Biochemist: Which surface of the target, a cytoplasmic cystatin from Acari, does this 70-residue minibinder cover?

The target is: MFASQVRPEVESRAGKTFAEFTPLKYKTQLVNGVNYFIKVRVGADQHIHIRAHKAFSGEVTFSAHQEDKSLEDEIVHFQ

The starting binder is: SLSLDELAEMRFDIMQEVRGLSVPVAMAKFRRFAEEKRAAAGGKYSFDYGETEDKNGEPVFWMEIELLPQ

Predicted complex (target, then binder):
């Protein structure tokens, strides 16, 4: 499962262990592989957005995340 | 039932399939994918898709899948 593949690195970079890690929305782009921007529920009314890339070889790379997102926050392109 | 994570894996396949195709052909494939997976998932997800351009004017295909309120 894609979200579970990146969860350890996300938690490492965030410096915390999330109580929940439930993907709610994927936004993808075809860019020499696929860029994934993912809205993930990590607790009650607690969300993050994750950017990752899956190469055509199948390799998954975590790029960045944004914390303190609401369910209603739009996923925007971020670095 | 299909999870959002499983749909993301299937979406990776369709994104590979449309690589190098014209905009109309890619949009037709995305439309079929959305119709099939929406039906297969019992309508619990919304699908949206389209194209934009990169810095060189080349098409960039995109797709969004979201779990609808239960």
């Amino acid at each position: 499962m894609f979200a579970s593949q990146v969860r350890p690195e996300v938690e490492s970079r965030a410096g915390k262990t999330f109580a929940e890690f439930t993907p709610l929305k994927y936004k993808t782009q075809l860019v020499n592989g696929v860029n994934y921007f993912i809205k993930v529920r990590v607790g009650a009314d607690q969300h993050i957005h994750i950017r990752a890339h899956k190469a055509f070889s199948g390799e998954v790379t975590f790029s960045a995340h944004q914390e303190d997102k609401s369910l209603e926050d739009e996923i925007v392109h971020f670095q | 039932s299909l999870s959002l994570d499983e749909l993301a894996e299937m979406r990776f396949d369709i994104m590979q399939e449309v690589r190098g195709l014209s905009v109309p052909v890619a949009m037709a494939k995305f439309r079929r994918f959305a119709e099939e997976k929406r039906a297969a998932a019992g309508g619990k997800y919304s699908f949206d898709y389209g194209e934009t351009e990169d810095k060189n004017g080349e098409p960039v295909f995109w797709m969004e899948i979201e779990l609808l309120p239960q």

Structural biologist: Mainly the strand from Pro23 to Leu30, the N-terminus, and a patch comprising Val34, Tyr36 and Lys54 to Phe56. The binder's first helix lies across this surface, while its second strand pairs with the target's strand. All structures and outcomes here are computed, with no experimental support.

Biochemist: Each trial edits the best design so far, the parent. Does the K37G variant retain less affinity than its parent?

Structural biologist: No, it is predicted to hold more, so K37G is carried forward. Neither lysine nor glycine at this position in the binder's second helix keeps any contact with the target, leaving the gain unexplained.

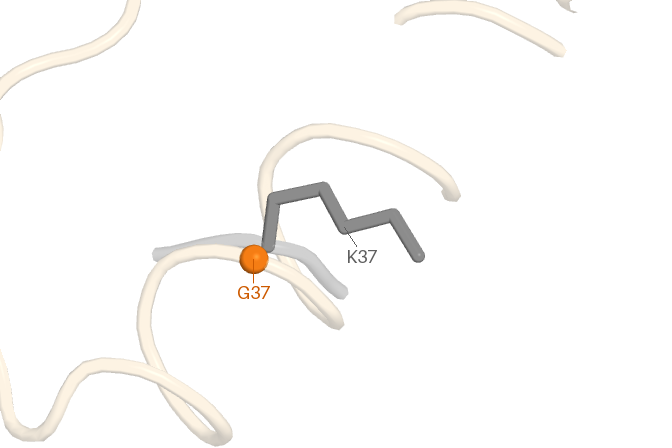
K37G has no target residue near enough to draw; close-ups show old side chains in gray, new ones in orange and target residues in blue. The close-ups each come from a single predicted structure, whose polar contacts are dashed; the text counts only contacts that most of the models share.

Biochemist: Tell me whether V18R with E66W leaves binding better or worse.

Structural biologist: Worse, by prediction. In the parent, Val18 grazes target Leu30, and Glu66 rests against target Lys25. The variant cannot be placed reliably. Either a charge beside leucine or the loss of an acid beside lysine could be responsible.

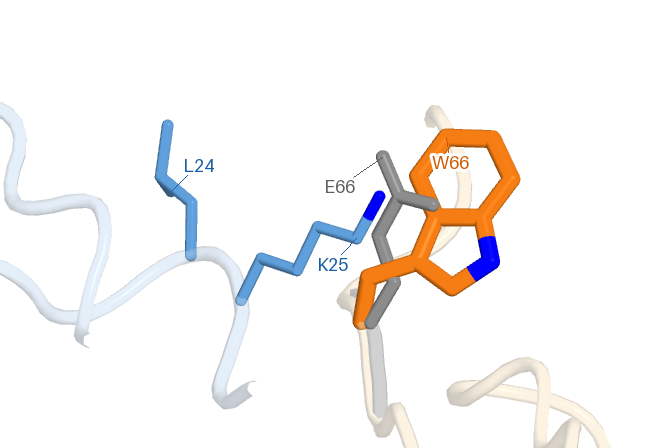
E66W is shown with target Leu24 and Lys25.

Biochemist: What's the verdict on E9D?

Structural biologist: Neutral, with predicted binding about unchanged. Glu9, in the binder's first helix, brushes target Phe2 and Lys54; the shorter aspartate brushes target Met1 and Phe2. The charge is preserved, and there seems little packing to lose.

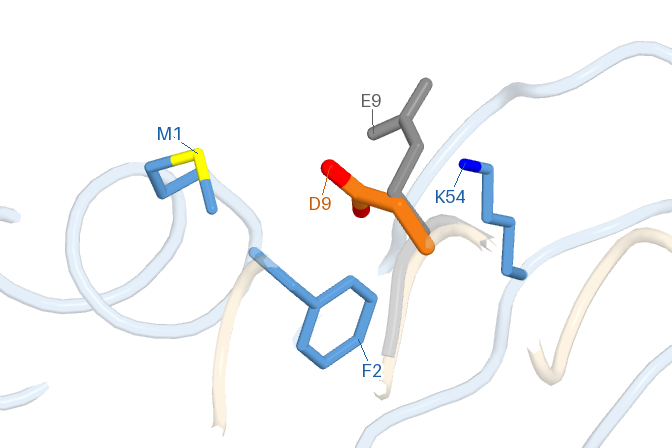
E9D is shown with target Met1, Phe2 and Lys54.

Biochemist: How would you characterise the impact of M15R on the bound state?

Structural biologist: The modelled bound state is greatly destabilised. Binder Met15 nestles against target Thr28, Gln29, Leu30 and Val34. Arginine yields no dependable pose, probably because this largely nonpolar patch accommodates a charge poorly.

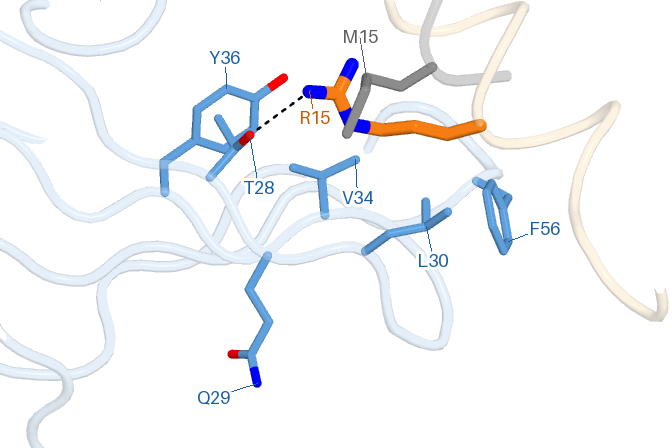
M15R is shown with target residues including Thr28, Gln29, Leu30 and Val34.

Biochemist: Does the A40E variant retain less affinity than the parent?

Structural biologist: No, its expected affinity is about the same. This second-helix position has no lasting contact with the target before or after, and the edit is not kept.

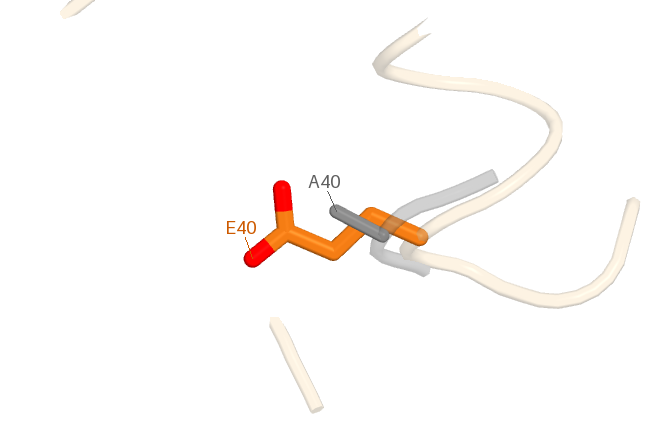
A40E is shown with no target residue in drawing range.

Biochemist: Do E66Y and L67I together leave binding better or worse?

Structural biologist: Far worse, in the prediction. Binder Glu66 lies against target Lys25, while binder Leu67 meets target Leu24 through packing and a backbone hydrogen bond. The variant's placement is uncertain. Losing the acid or branching the side chain nearer the backbone might disturb this end of the strand pairing.

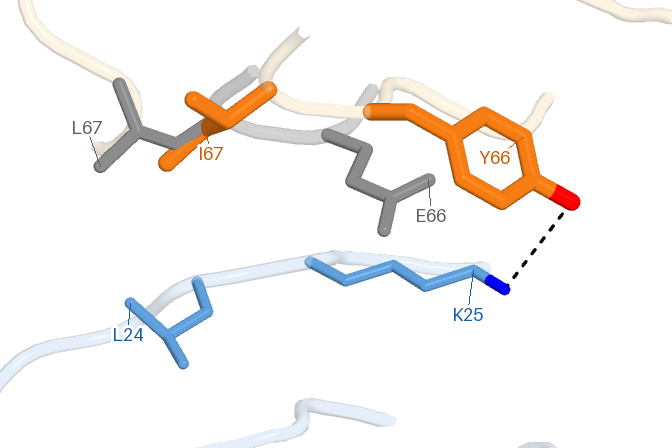
E66Y and L67I are shown with target Leu24 and Lys25.

Biochemist: What's the verdict on D5R with F12M?

Structural biologist: Very unfavourable, with much weaker predicted binding. Binder Asp5 hydrogen-bonds to the target's Ala3 backbone and Tyr26, and binder Phe12 sits against target Val34, Lys54 and Ala55. No trustworthy pose emerges afterwards. Arginine cannot accept hydrogen bonds as aspartate does, and methionine lacks the flat ring, so either edit could be costly.

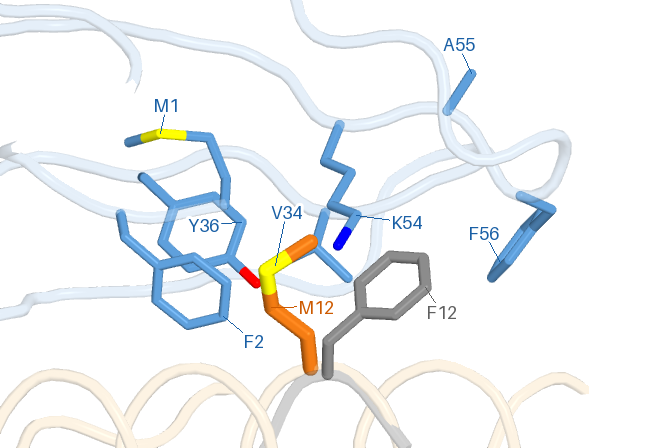
F12M is laid onto the parent's pose, with target residues including Val34, Lys54, Ala55 and Phe56.

Biochemist: How does A8T affect the bound state?

Structural biologist: Its computed stability is essentially unaltered. Binder Ala8 contacts target Tyr26; threonine also reaches target Tyr36, but binder Asp5 loses its hydrogen bond to target Tyr26. The two changes may cancel.

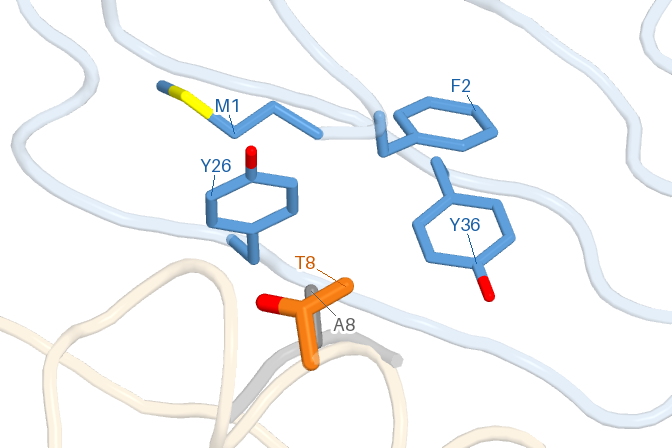
A8T is shown with target Met1, Phe2, Tyr26 and Tyr36.

Biochemist: Does the variant with F61Y and E64Q retain less affinity?

Structural biologist: Yes, it is predicted to retain less. Binder Tyr61 preserves phenylalanine's packing and backbone hydrogen bond with target Leu30. Binder Glu64 forms a salt bridge with target Lys25 and touches target Lys27, whereas glutamine only leans on that Lys25. The lost charge is a plausible cause, though not isolated, and the decline comes despite binder Ala8 gaining a backbone hydrogen bond to target Tyr36.

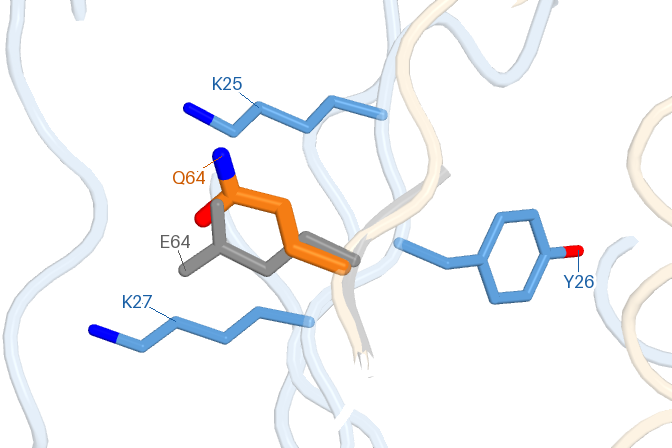
E64Q is shown with target Lys25, Tyr26 and Lys27.

Biochemist: Tell me whether E9R leaves binding better or worse.

Structural biologist: Worse, as modelled. Binder Glu9 only skims target Phe2 and Lys54, yet with arginine the complex has no convincing arrangement. Since aspartate is tolerated, I suspect repulsion from that lysine, or excess bulk.

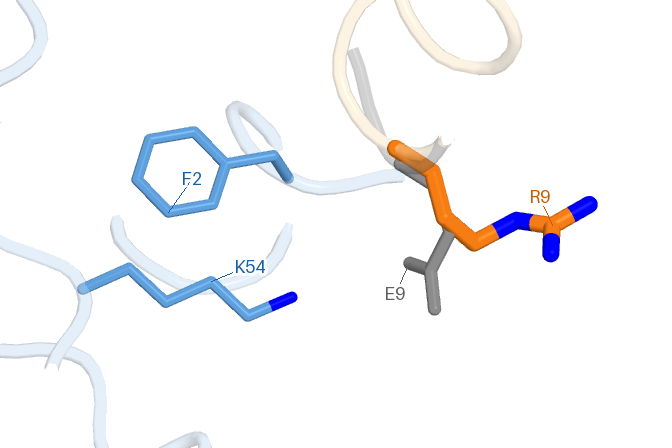
E9R is shown with target Phe2 and Lys54.

Biochemist: What's the verdict on S3T with P69E?

Structural biologist: Neutral; expected binding hardly moves. Both positions lie in loops near the binder's ends, and neither the old nor the new residues engage the target consistently.

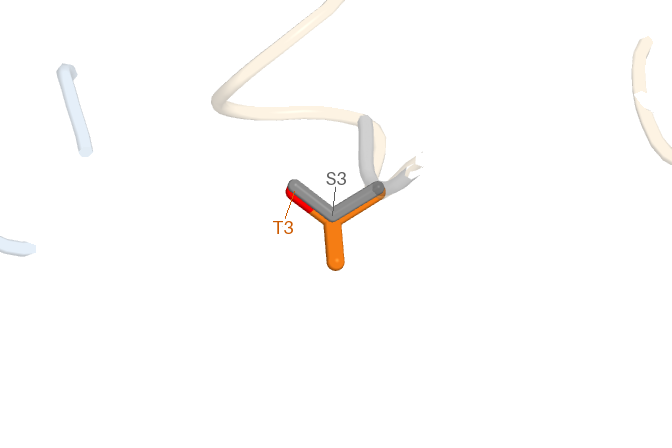
S3T is shown with no target residue close enough to include.

Biochemist: How would you characterise the impact of F12Y with E64R?

Structural biologist: The predicted complex is strongly destabilised. The parent's Phe12 fits against target Val34, Lys54 and Ala55, and its Glu64 pairs with target Lys25; the variant's contacts are too uncertain to describe. A hydroxyl may crowd the ring's site, and arginine may repel target Lys25 and Lys27, but the effects cannot be separated.

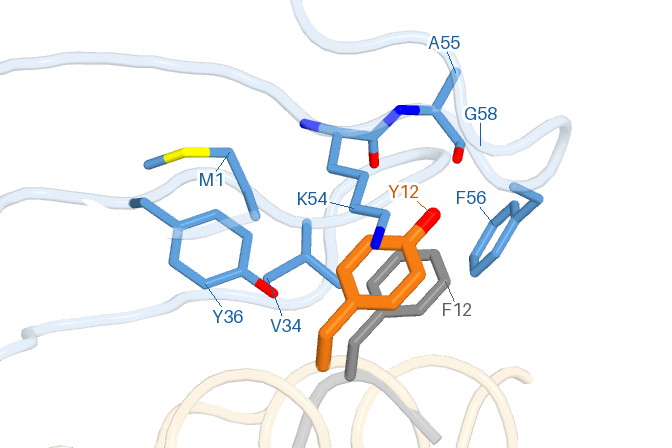
F12Y is laid onto the parent's pose, with target residues including Val34, Lys54, Ala55 and Phe56.

Biochemist: Does combining E9R and V60I leave less affinity than the parent has?

Structural biologist: Yes, computed affinity falls. Binder Glu9 lightly touches target Phe2 and Lys54, as binder Val60 does target Gln29, Leu30 and Val31. The variant has no reliable placement. E9R alone fares similarly, so isoleucine offers no evident rescue.

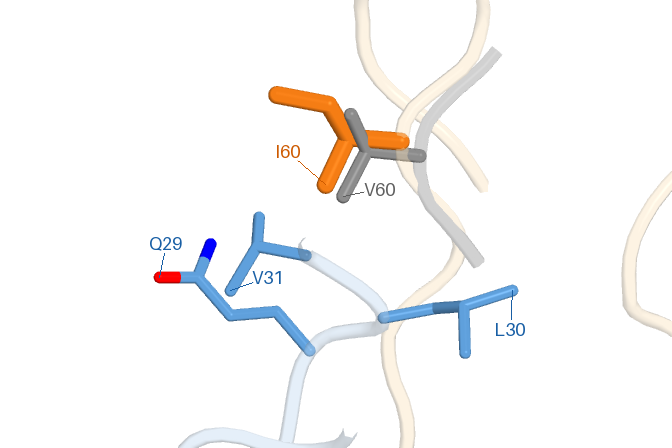
V60I is shown with target Gln29, Leu30 and Val31.

Biochemist: Is binding better or worse with L4M and F61E?

Structural biologist: Neither; predicted binding looks about equal. Binder Met4 covers target Pro23, Leu24 and Tyr26 as leucine does. Binder Glu61 gives up the packing and backbone bond with target Leu30 for glancing contacts. Binder Met15 also loses target Gln29, while binder Ala8 gains its bond to target Tyr36. The ring at 61 seems dispensable, at least in this combination.

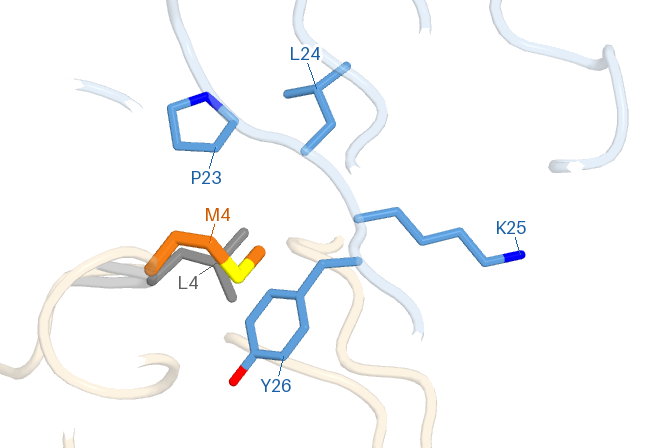
L4M is shown with target Pro23, Leu24, Lys25 and Tyr26.

Biochemist: What's the verdict on R11V with E51Y?

Structural biologist: Favourable: predicted binding improves greatly, and this becomes the parent. Binder Arg11 lies against target Tyr26 and Thr28, hydrogen-bonding to the latter; valine keeps only the packing against that threonine. Binder Ala8 gains its backbone bond to target Tyr36. Position 51, in the binder's first strand, has no persistent target contact either way. Removing a long, positive side chain near a lysine-bearing strand may help, but Tyr51 could contribute indirectly.

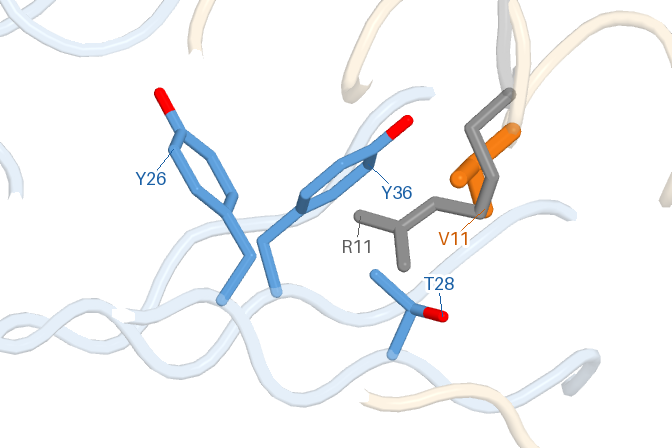
R11V is shown with target Tyr26, Thr28 and Tyr36.

Biochemist: What does V11Q do to the bound state?

Structural biologist: It stays about as stable, by prediction. Glutamine trades valine's packing against target Thr28 for light contact with target Tyr26 and Thr28. Binder Glu9 gains a hydrogen bond to the target's Met1 backbone, while the binder's Ala8, Trp62 and Glu66 respectively lose a hydrogen bond, packing and a salt bridge. The preceding gain apparently does not require valine specifically.

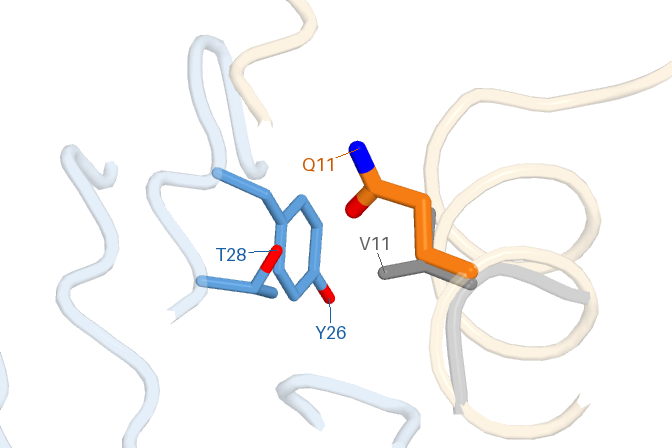
V11Q is shown with target Tyr26 and Thr28.

Biochemist: Does the variant with A8M and L67F retain less affinity?

Structural biologist: Yes, modelled affinity drops. Binder Met8 presses against target Tyr26 and Tyr36 but lacks alanine's backbone bond to the latter. Binder Phe67 keeps leucine's contacts with target Leu24. Elsewhere, binder Leu4 loses target Lys25, and binder Glu64 loses its salt bridge to target Lys27. Added bulk at either site may shift the fit.

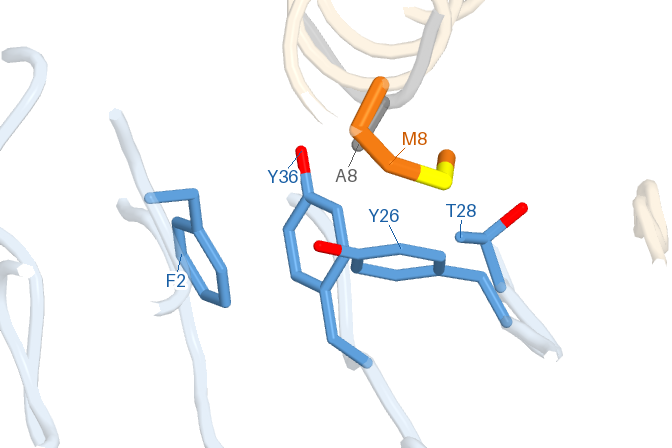
A8M is shown with target Phe2, Tyr26, Thr28 and Tyr36.

Biochemist: Tell me whether I65E leaves binding better or worse.

Structural biologist: Neither; the predictions are about level. Both residues pair with target Tyr26 through the backbone, which probably explains the tolerance. Binder Ala8 loses its bond to target Tyr36 without apparent cost.

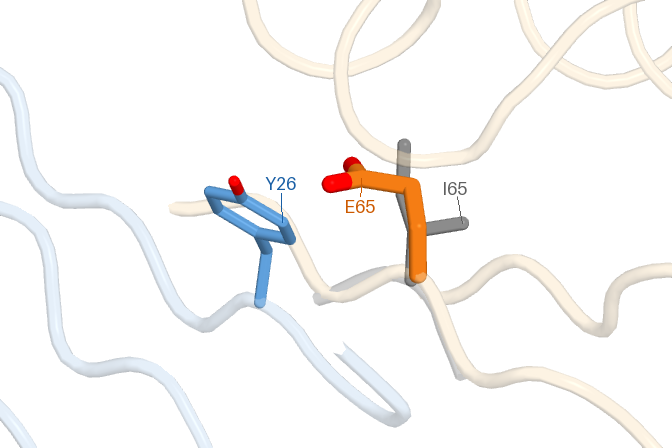
I65E is shown with target Tyr26.

Biochemist: Which design is best overall?

Structural biologist: The one carrying K37G, R11V and E51Y. It has a confidently modelled interface and is predicted to bind far better than the start.

Its sequence is: SLSLDELAEMVFDIMQEVRGLSVPVAMAKFRRFAEEGRAAAGGKYSFDYGYTEDKNGEPVFWMEIELLPQ

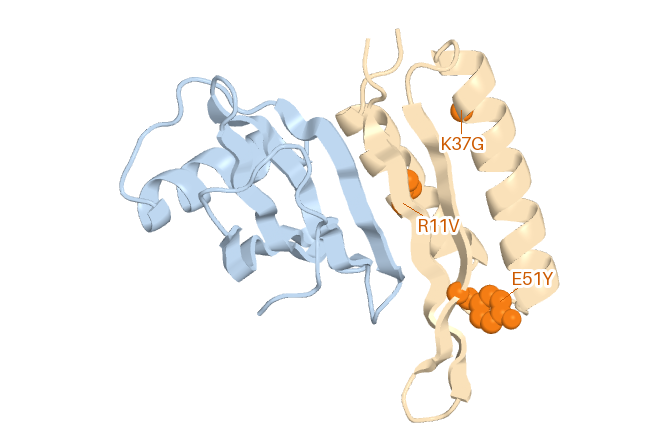
The final complex shows the target in pale blue and the binder in pale orange, with orange spheres for the side chains changed by K37G, R11V and E51Y.

Biochemist: So what does this target want from a binder?

Structural biologist: The predictions favour a helix with a nonpolar face beside a paired strand. On the binder's helix, Leu4 or methionine covers target Pro23 to Tyr26, a small residue at 8 fits against target Tyr26, Phe12 meets target Val34 and Lys54 to Phe56, and Met15 covers target Thr28 to Leu30. Binder Asp5 adds hydrogen bonds, and either acid suits position 9. Uncharged valine or glutamine at 11 does well alongside binder Tyr51, and binder Gly37 helps for reasons the contacts don't reveal.

The binder's strand pairs its backbone with target Leu24, Tyr26, Thr28 and Leu30, while its Glu64 and Glu66 complement the target's lysines at 25 and 27.

The predictions argue against arginine at binder position 9 and especially 15. They also favour leaving binder Asp5, Phe12, Val18, Glu64, Glu66 and Leu67 alone and avoiding bulk at 8, although that evidence comes only from paired edits.